# Mutations in a minibinder against a bacterial RNase III domain-containing protein

The target is a bacterial RNase III domain-containing protein: MKKDDEIRAERESAWIGDAVLALFARSWVLRERGRMDGDWFTRLTSNDFLSALGPPTQVEAKIGAIYREEGLEAAFAWMDEELIPRLKKQMAKQR

The starting binder is: MKKEFILLAIFLILEAIKKVQGSSDGLSPEDLLKMGRDDPKIKKAALASLDADEAKFLAVFDFSGDEKNKKLFLEAFSEVREYLKS

Modelled complex:
């Protein structure tokens, strides 16, 4: 019961978090970069990028849990604080 | 949040432009909107993408009980959709 319930809750939060991450990434690309290129969106939402913070499903579940517990604005703020600095550092290496 | 949902809808126009002509670099949000309004191929692709993503995000908002953001999201998508059809 406890382990099965934890796995189910993680999966529910992860599919919510996947959608919230996609929403954030699309709006962020247009708002912050002014670029109309899907490469930044693809990078920000990729498993390779997310794995720098932890298992991708667990990162998505974290985003989903914040959304459900604190609201959409809180989830956006968390992604701004935790994902964007890492993304910018990674993209700076490509120069 | 309504501004972010409008930007999401505009991003879907960006994706439609890439599908139709292969490149979308250097286009402002205003440019994207005008191309989606004025180019029939881009408009068709953008409207289809708006329909698909609307269904996806509505499912998430409904599951989460987030009626406030659901309303703002629908308003934003409606405004962009009406602009494309204008």
């Amino acid at each position: 019961m406890k382990k099965d319930d934890e796995i189910r809750a993680e999966r529910e939060s992860a599919w919510i978090g996947d959608a919230v991450l996609a929403l954030f990434a699309r709006s962020w690309v247009l708002r912050e970069r002014g670029r109309m290129d899907g490469d930044w969106f693809t990078r920000l939402t990729s498993n390779d990028f997310l794995s720098a913070l932890g298992p991708p499903t667990q990162v998505e579940a974290k985003i989903g849990a914040i959304y459900r517990e604190e609201g959409l604005e809180a989830a956006f703020a968390w992604m701004d604080e935790e994902l964007i600095p890492r993304l910018k550092k990674q993209m700076a290496k490509q120069r | 949040m309504k501004k972010e949902f409008i930007l999401l809808a505009i991003f879907l126009i960006l994706e439609a432009i890439k599908k139709v002509q292969g490149s979308s670099d250097g286009l402002s949000p205003e440019d994207l909107l005008k191309m989606g309004r004025d180019d029939p191929k881009i408009k068709k692709a953008a409207l289809a993408s708006l329909d698909a993503d609307e269904a996806k995000f509505l499912a998430v908002f409904d599951f989460s009980g987030d009626e406030k953001n659901k309303k703002l999201f629908l308003e934003a998508f409606s405004e962009v959709r009406e602009y494309l059809k204008s």

All structures and binding effects here are predicted by computation rather than measured at the bench.

## Round 1: F to H at position 11

F11, on the binder's first helix, lies against target R26, L30 and F41. Histidine here gives a large loss of predicted affinity relative to the starting design, which remains the parent. The variant cannot be placed reliably on the target, but a smaller, more polar ring probably suits this largely hydrophobic patch poorly.

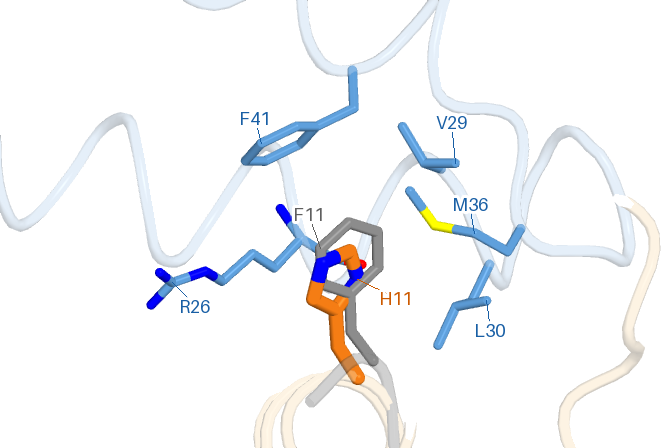
F to H at position 11, with the old side chain gray, the new one orange, and target R26, L30, M36 and F41 blue. Only one of the repeated predictions is pictured each time, with dashes for its possible hydrogen bonds; only those that persist from model to model count as bonds in the text.

## Round 2: L to G at position 7

Binder L7, one turn earlier, touches target S27, L30 and R31. Set against the parent, the glycine variant is predicted to bind far worse and is dropped. No dependable binding mode emerges. Glycine removes the side chain and tends to destabilize helices, and either could matter.

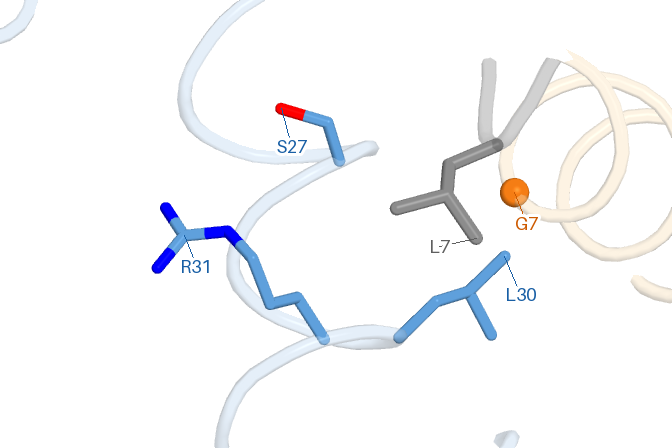
L to G at position 7, overlaid on the parent's pose beside target S27, L30 and R31.

## Round 3: F to D at position 11

Aspartate replaces the binder ring that meets target R26, L30 and F41. All told, this variant is expected to bind far more weakly, so the parent stays. Its placement is uncertain. Any attraction to the arginine presumably cannot repay the cost of putting a charge among hydrophobic groups.

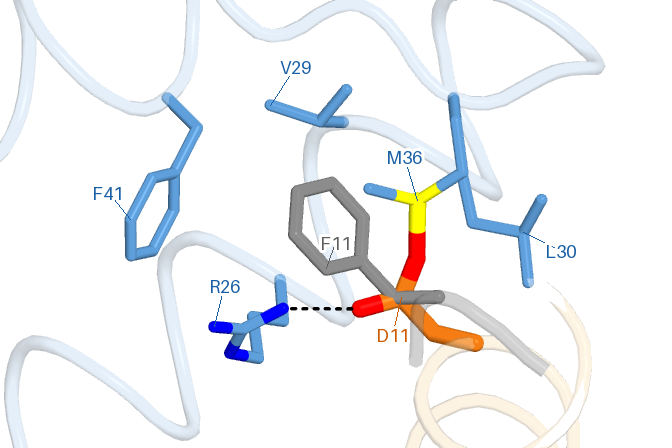
F to D at position 11, with target R26, L30, M36 and F41.

## Round 4: F to S at position 11

The same ring, against target R26, L30 and F41, now becomes serine. This leaves the modelled hold looser than the parent's, and F11 is retained. Binder S11 hydrogen-bonds to target R26 but loses the other two partners, and binder D53 loses its salt bridge to that arginine. The hydrogen bond seems a poor substitute for aromatic packing.

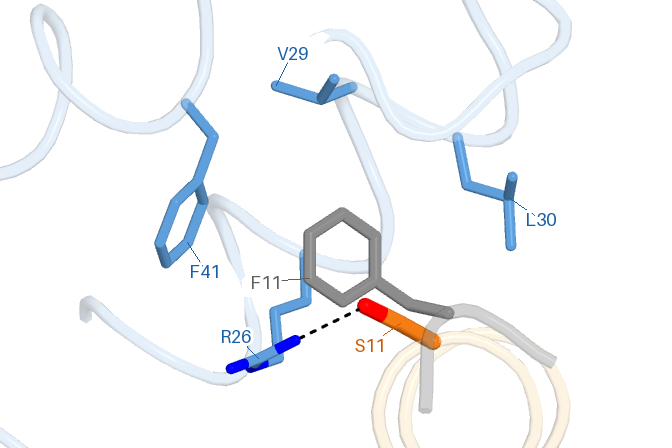
F to S at position 11, with target R26, V29, L30 and F41.

## Round 5: S to T at position 28, S to V at position 64

Binder S28 sits in a loop without a regular partner, while S64, on helix 3, touches target Y67. The pair improves predicted affinity and makes the new parent. Binder V64 reaches target I16 as well as Y67, whereas T28 only brushes target G34 and R35. Added hydrophobic contact from valine is a plausible reason, though the two mutations are not tested separately.

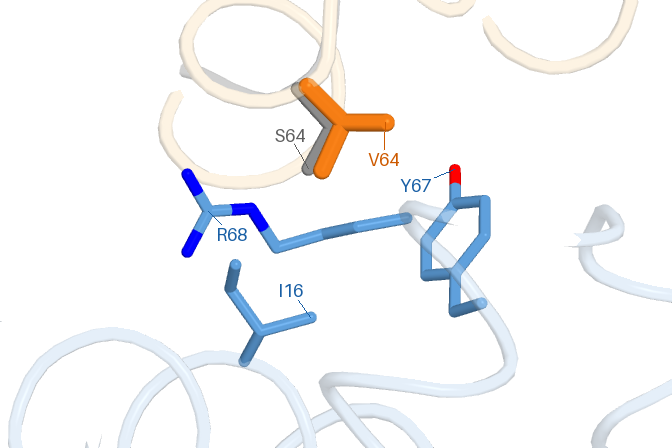
S to V at position 64, with target I16, Y67 and R68.

## Round 6: K to Q at position 18, D to P at position 25

Binder K18, on helix 1, grazes target M36, and D25, in the following loop, hydrogen-bonds to the backbone of target G38. Predicted affinity comes out level, so the parent stands. Glutamine keeps the glancing contact, proline has no lasting partner, and the backbone bond from binder G26 to target M36 disappears. Both hydrogen bonds appear dispensable in this combination.

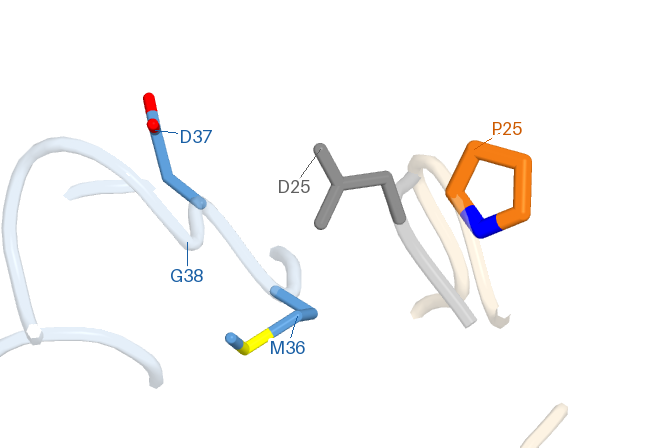
D to P at position 25, with target M36, D37 and G38.

## Round 7: V to I at position 60, F to D at position 63, N to E at position 69

On binder helix 3, V60 and F63 both contact target W15 and I16, with F63 also reaching target E12. Binder N69, on helix 4, meets target L72. Compared with the parent, computed binding is far worse, and the variant is discarded. There is no trustworthy complex to inspect. Trading a ring for a carboxylate near target E12 is the likeliest cause, but the others may contribute.

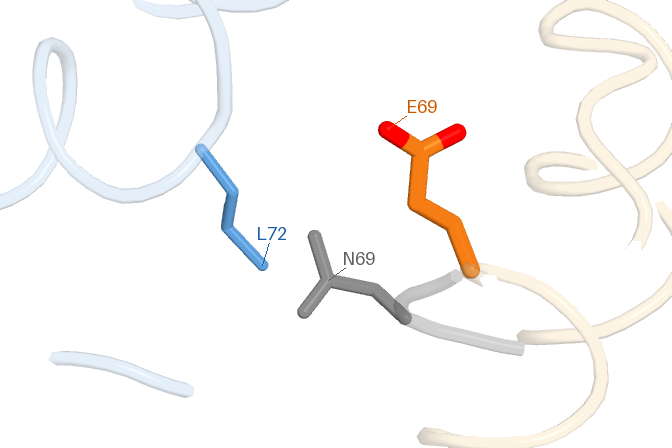
N to E at position 69, overlaid on the parent's pose beside target L72.

## Round 8: L to I at position 7, L to K at position 8, K to Q at position 56

Binder L7 contacts target S27, L30 and R31, its neighbour L8 contacts target L23 and R26, and binder K56, on helix 3, touches target A19. Altogether, the variant is predicted to bind much more weakly and is set aside. Isoleucine swaps target R31 for R26, glutamine loses contact, and binder E15 loses its salt bridge to target R26. The new lysine lies close to that arginine, so repulsion is a reasonable suspect.

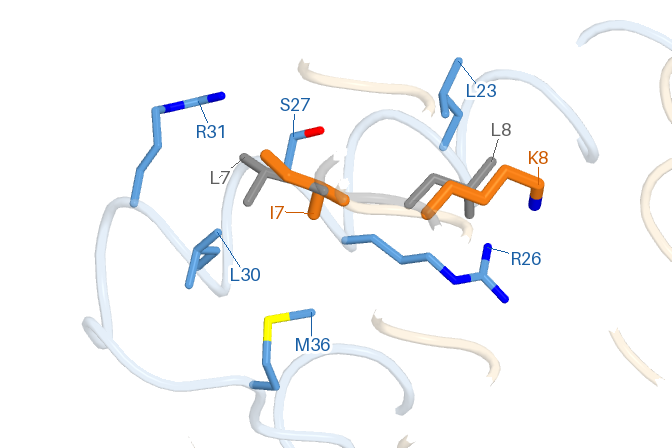
L to I at position 7 and L to K at position 8, with target L23, R26, S27, L30 and R31.

## Round 9: L to I at position 8, E to A at position 15, V to I at position 60

Binder L8 touches target L23 and R26, E15 on the same helix pairs with that arginine, and binder V60 meets target W15 and I16. These mutations leave the predicted hold about as it was and are not kept. The isoleucines add target S27 and A19, respectively, while the salt bridge and some packing elsewhere vanish. Gains and losses may cancel.

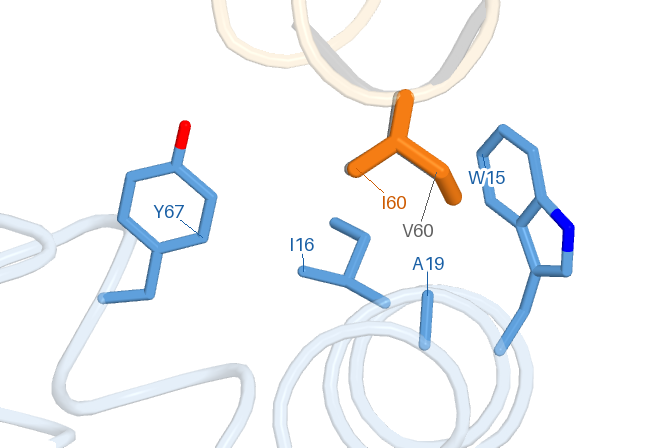
V to I at position 60, with target W15, I16, A19 and Y67.

## Round 10: L to V at position 8, S to Q at position 49, F to L at position 73

Binder L8 rests on target L23 and R26, while S49 and F73, on binder helices 3 and 4, make no consistent contact. This set improves computed affinity and is carried forward. Valine keeps both partners, and the other two remain off the interface. Binder L12 now reaches target R26, and binder F57 reaches target A22. The helices may sit more favorably, but no single mutation can be credited.

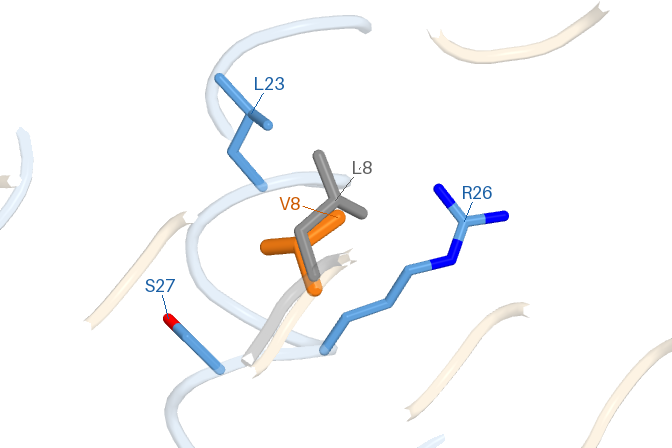
L to V at position 8, with target L23, R26 and S27.

## Round 11: E to S at position 4, A to Q at position 59, F to M at position 61

Binder E4, on helix 1, contacts target S27 and F76. On binder helix 3, A59 skims target W15, and F61 lies against target L23, Y67 and L72. The result is rough parity in predicted affinity, with no change of parent. Glutamine engages the tryptophan, perhaps compensating for serine and methionine, which make only faint contacts.

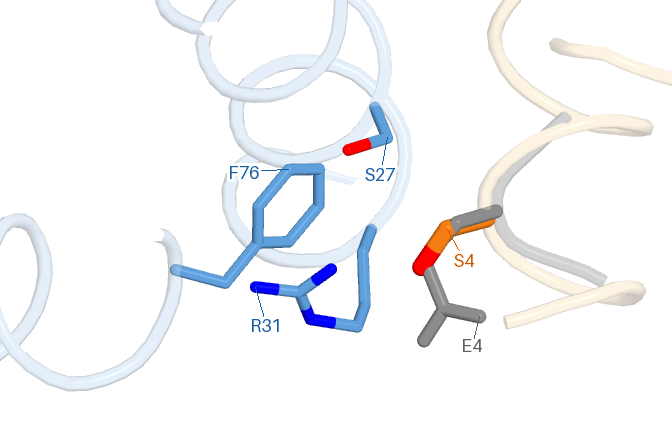
E to S at position 4, with target S27, R31 and F76.

## Round 12: L to S at position 12

Binder L12, on helix 1, leans on target R26. Judged against the parent, the serine variant has better predicted binding and takes its place. Serine makes no persistent contact, but target R26 regains its salt bridge with binder D53, while also lying near the like-charged binder K56. Removing leucine may free the arginine to pair with the aspartate.

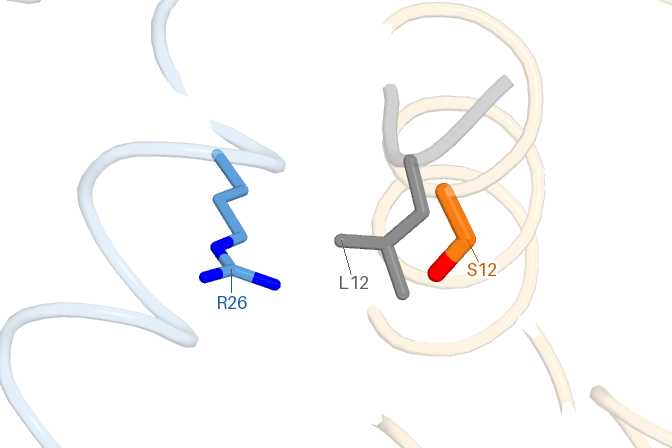
L to S at position 12, with target R26.

## Round 13: D to A at position 25, V to F at position 60

Binder D25 bonds to the backbone of target G38, and binder V60 contacts target W15, I16 and A19. Overall, the variant is expected to bind more weakly and is dropped. Alanine loses the hydrogen bond. Phenylalanine adds target V20 and Y67, but binder F57 loses target A19 and A22. The larger ring may displace its neighbour, though the loop mutation could also be responsible.

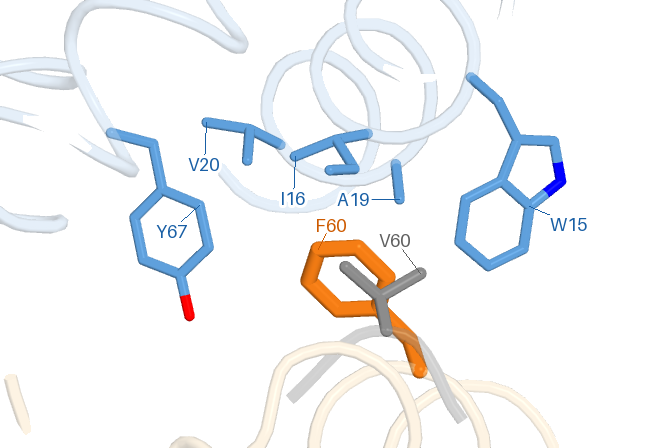
V to F at position 60, with target W15, I16, A19, V20 and Y67.

## Round 14: L to G at position 14

Binder L14, on helix 1, sits against target M36. Glycine leaves the modelled hold tighter, giving a new parent. It scarcely reaches the methionine, but binder S24 now does, and binder L7 and P29 gain contact with target L30. Removing bulk seems to let the surrounding segments settle closer, outweighing glycine's usual cost in a helix.

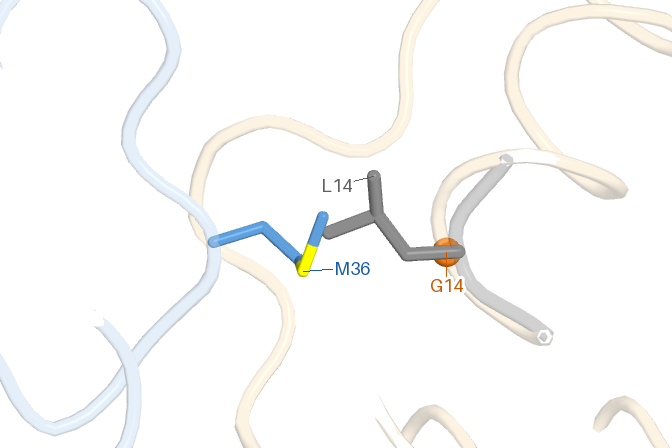
L to G at position 14, with target M36.

## Round 15: E to A at position 4

Binder E4 lies along target S27 and F76. Alanine leaves predicted affinity essentially as is, and the parent is unchanged. The methyl group only grazes those residues, suggesting that glutamate's contacts contribute little.

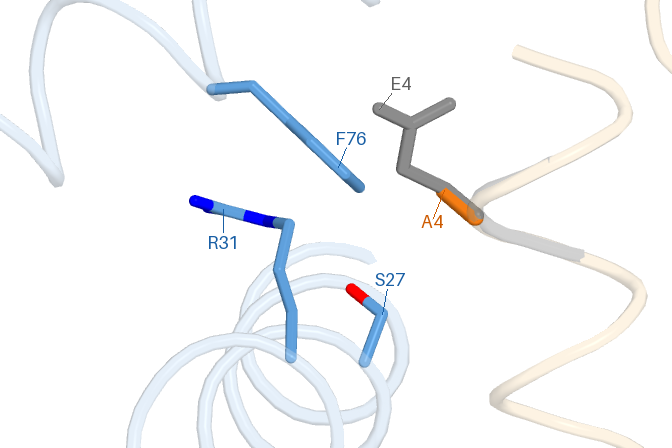
E to A at position 4, with target S27, R31 and F76.

## Round 16: M to W at position 1, F to W at position 57

The binder's terminal M1 touches target L72, E73 and F76, while F57, on binder helix 3, covers target A19, A22, L23 and R26. The two tryptophans bring a loss of predicted affinity and are not adopted. Both keep those partners, and binder W57 adds a hydrogen bond to the backbone of target A19, but binder F61 loses target L72. Crowding is possible, though the contacts do not clearly explain the loss.

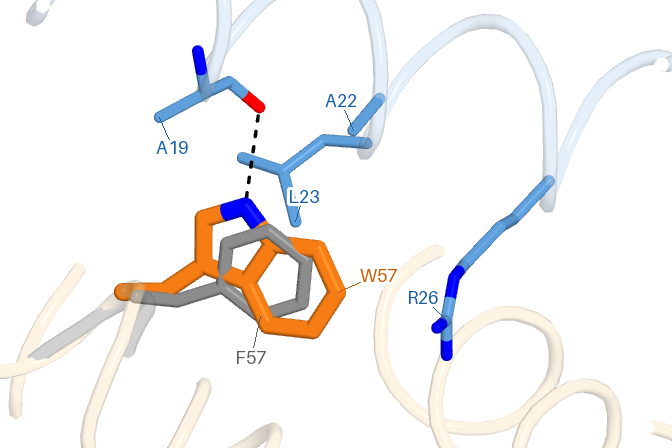
F to W at position 57, with target A19, A22, L23 and R26.

## Round 17: L to I at position 27

L27, in the binder loop, shares a backbone hydrogen bond with target M36. Weighed against the parent, the isoleucine variant has about equivalent computed binding and is not kept. The bond persists, probably because it does not involve the side chain.

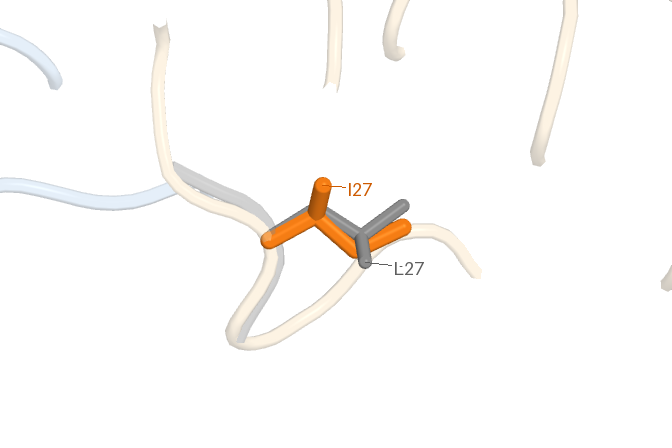
L to I at position 27, with no target residue near enough to draw.

## Round 18: L to H at position 7

Histidine replaces the binder leucine that contacts target S27, L30 and R31. All told, the variant is predicted to bind much the same, and leucine stays. Histidine reaches all three partners. Taken with the glycine result, this suggests that the partly polar site needs bulk more than strict hydrophobicity.

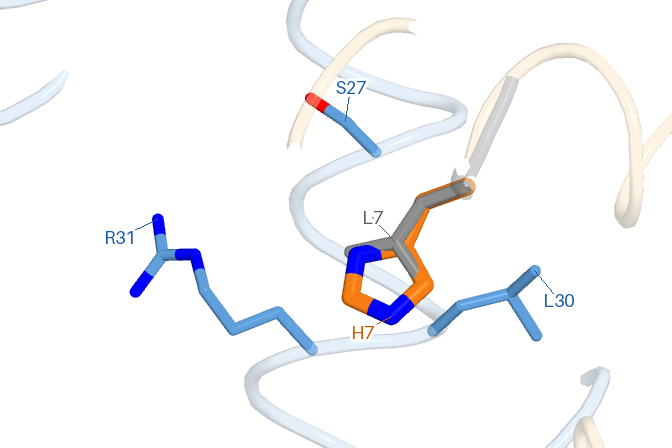
L to H at position 7, with target S27, L30 and R31.

## Round 19: G to A at position 26

G26, in the binder loop, also hydrogen-bonds to target M36, main chain to main chain. Alanine leaves the predicted hold about where it was, so the parent stands. The bond survives, and the loop apparently has room for a methyl group.

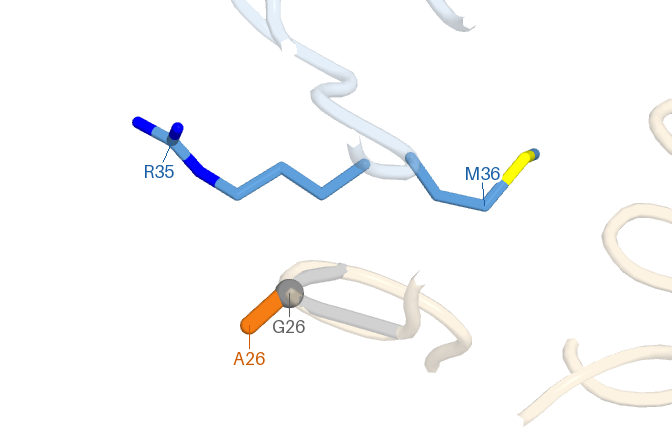
G to A at position 26, with target R35 and M36.

## The best design and what the target wants

The best design combines the mutations of rounds 5, 10, 12 and 14 and is predicted to bind far better than the start: MKKEFILVAIFSIGEAIKKVQGSSDGLTPEDLLKMGRDDPKIKKAALAQLDADEAKFLAVFDFVGDEKNKKLLLEAFSEVREYLKS

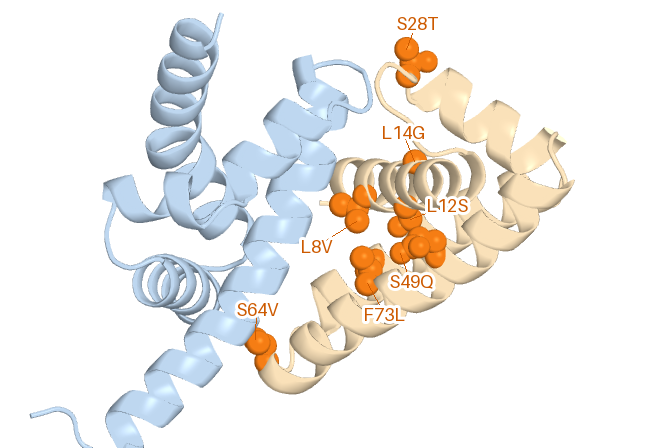
The final complex, with the target pale blue, the binder pale orange, and side chains that differ from the start as orange spheres.

The predictions favor a largely hydrophobic face built from binder helices 1 and 3. The clearest preferences are phenylalanine at position 11, against target R26, L30, M36 and F41, and a substantial side chain such as leucine or histidine at position 7. Binder F57, V60, F63 and V64 cover the target surface around W15, I16, A19 and Y67, although their support comes from combined mutations.

Small residues are favored at binder positions 12 and 14. They apparently let binder D53 pair with target R26, and let the binder loop close around target M36, which it holds mainly through backbone bonds. Binder positions 4, 26 and 27 tolerate modest changes.

The predictions argue against polar replacements at binder position 11 and glycine at 7. More tentatively, they disfavor positive charge at 8 beside target R26, negative charge at 63 beside target E12, and larger aromatic side chains at 1, 57 and 60.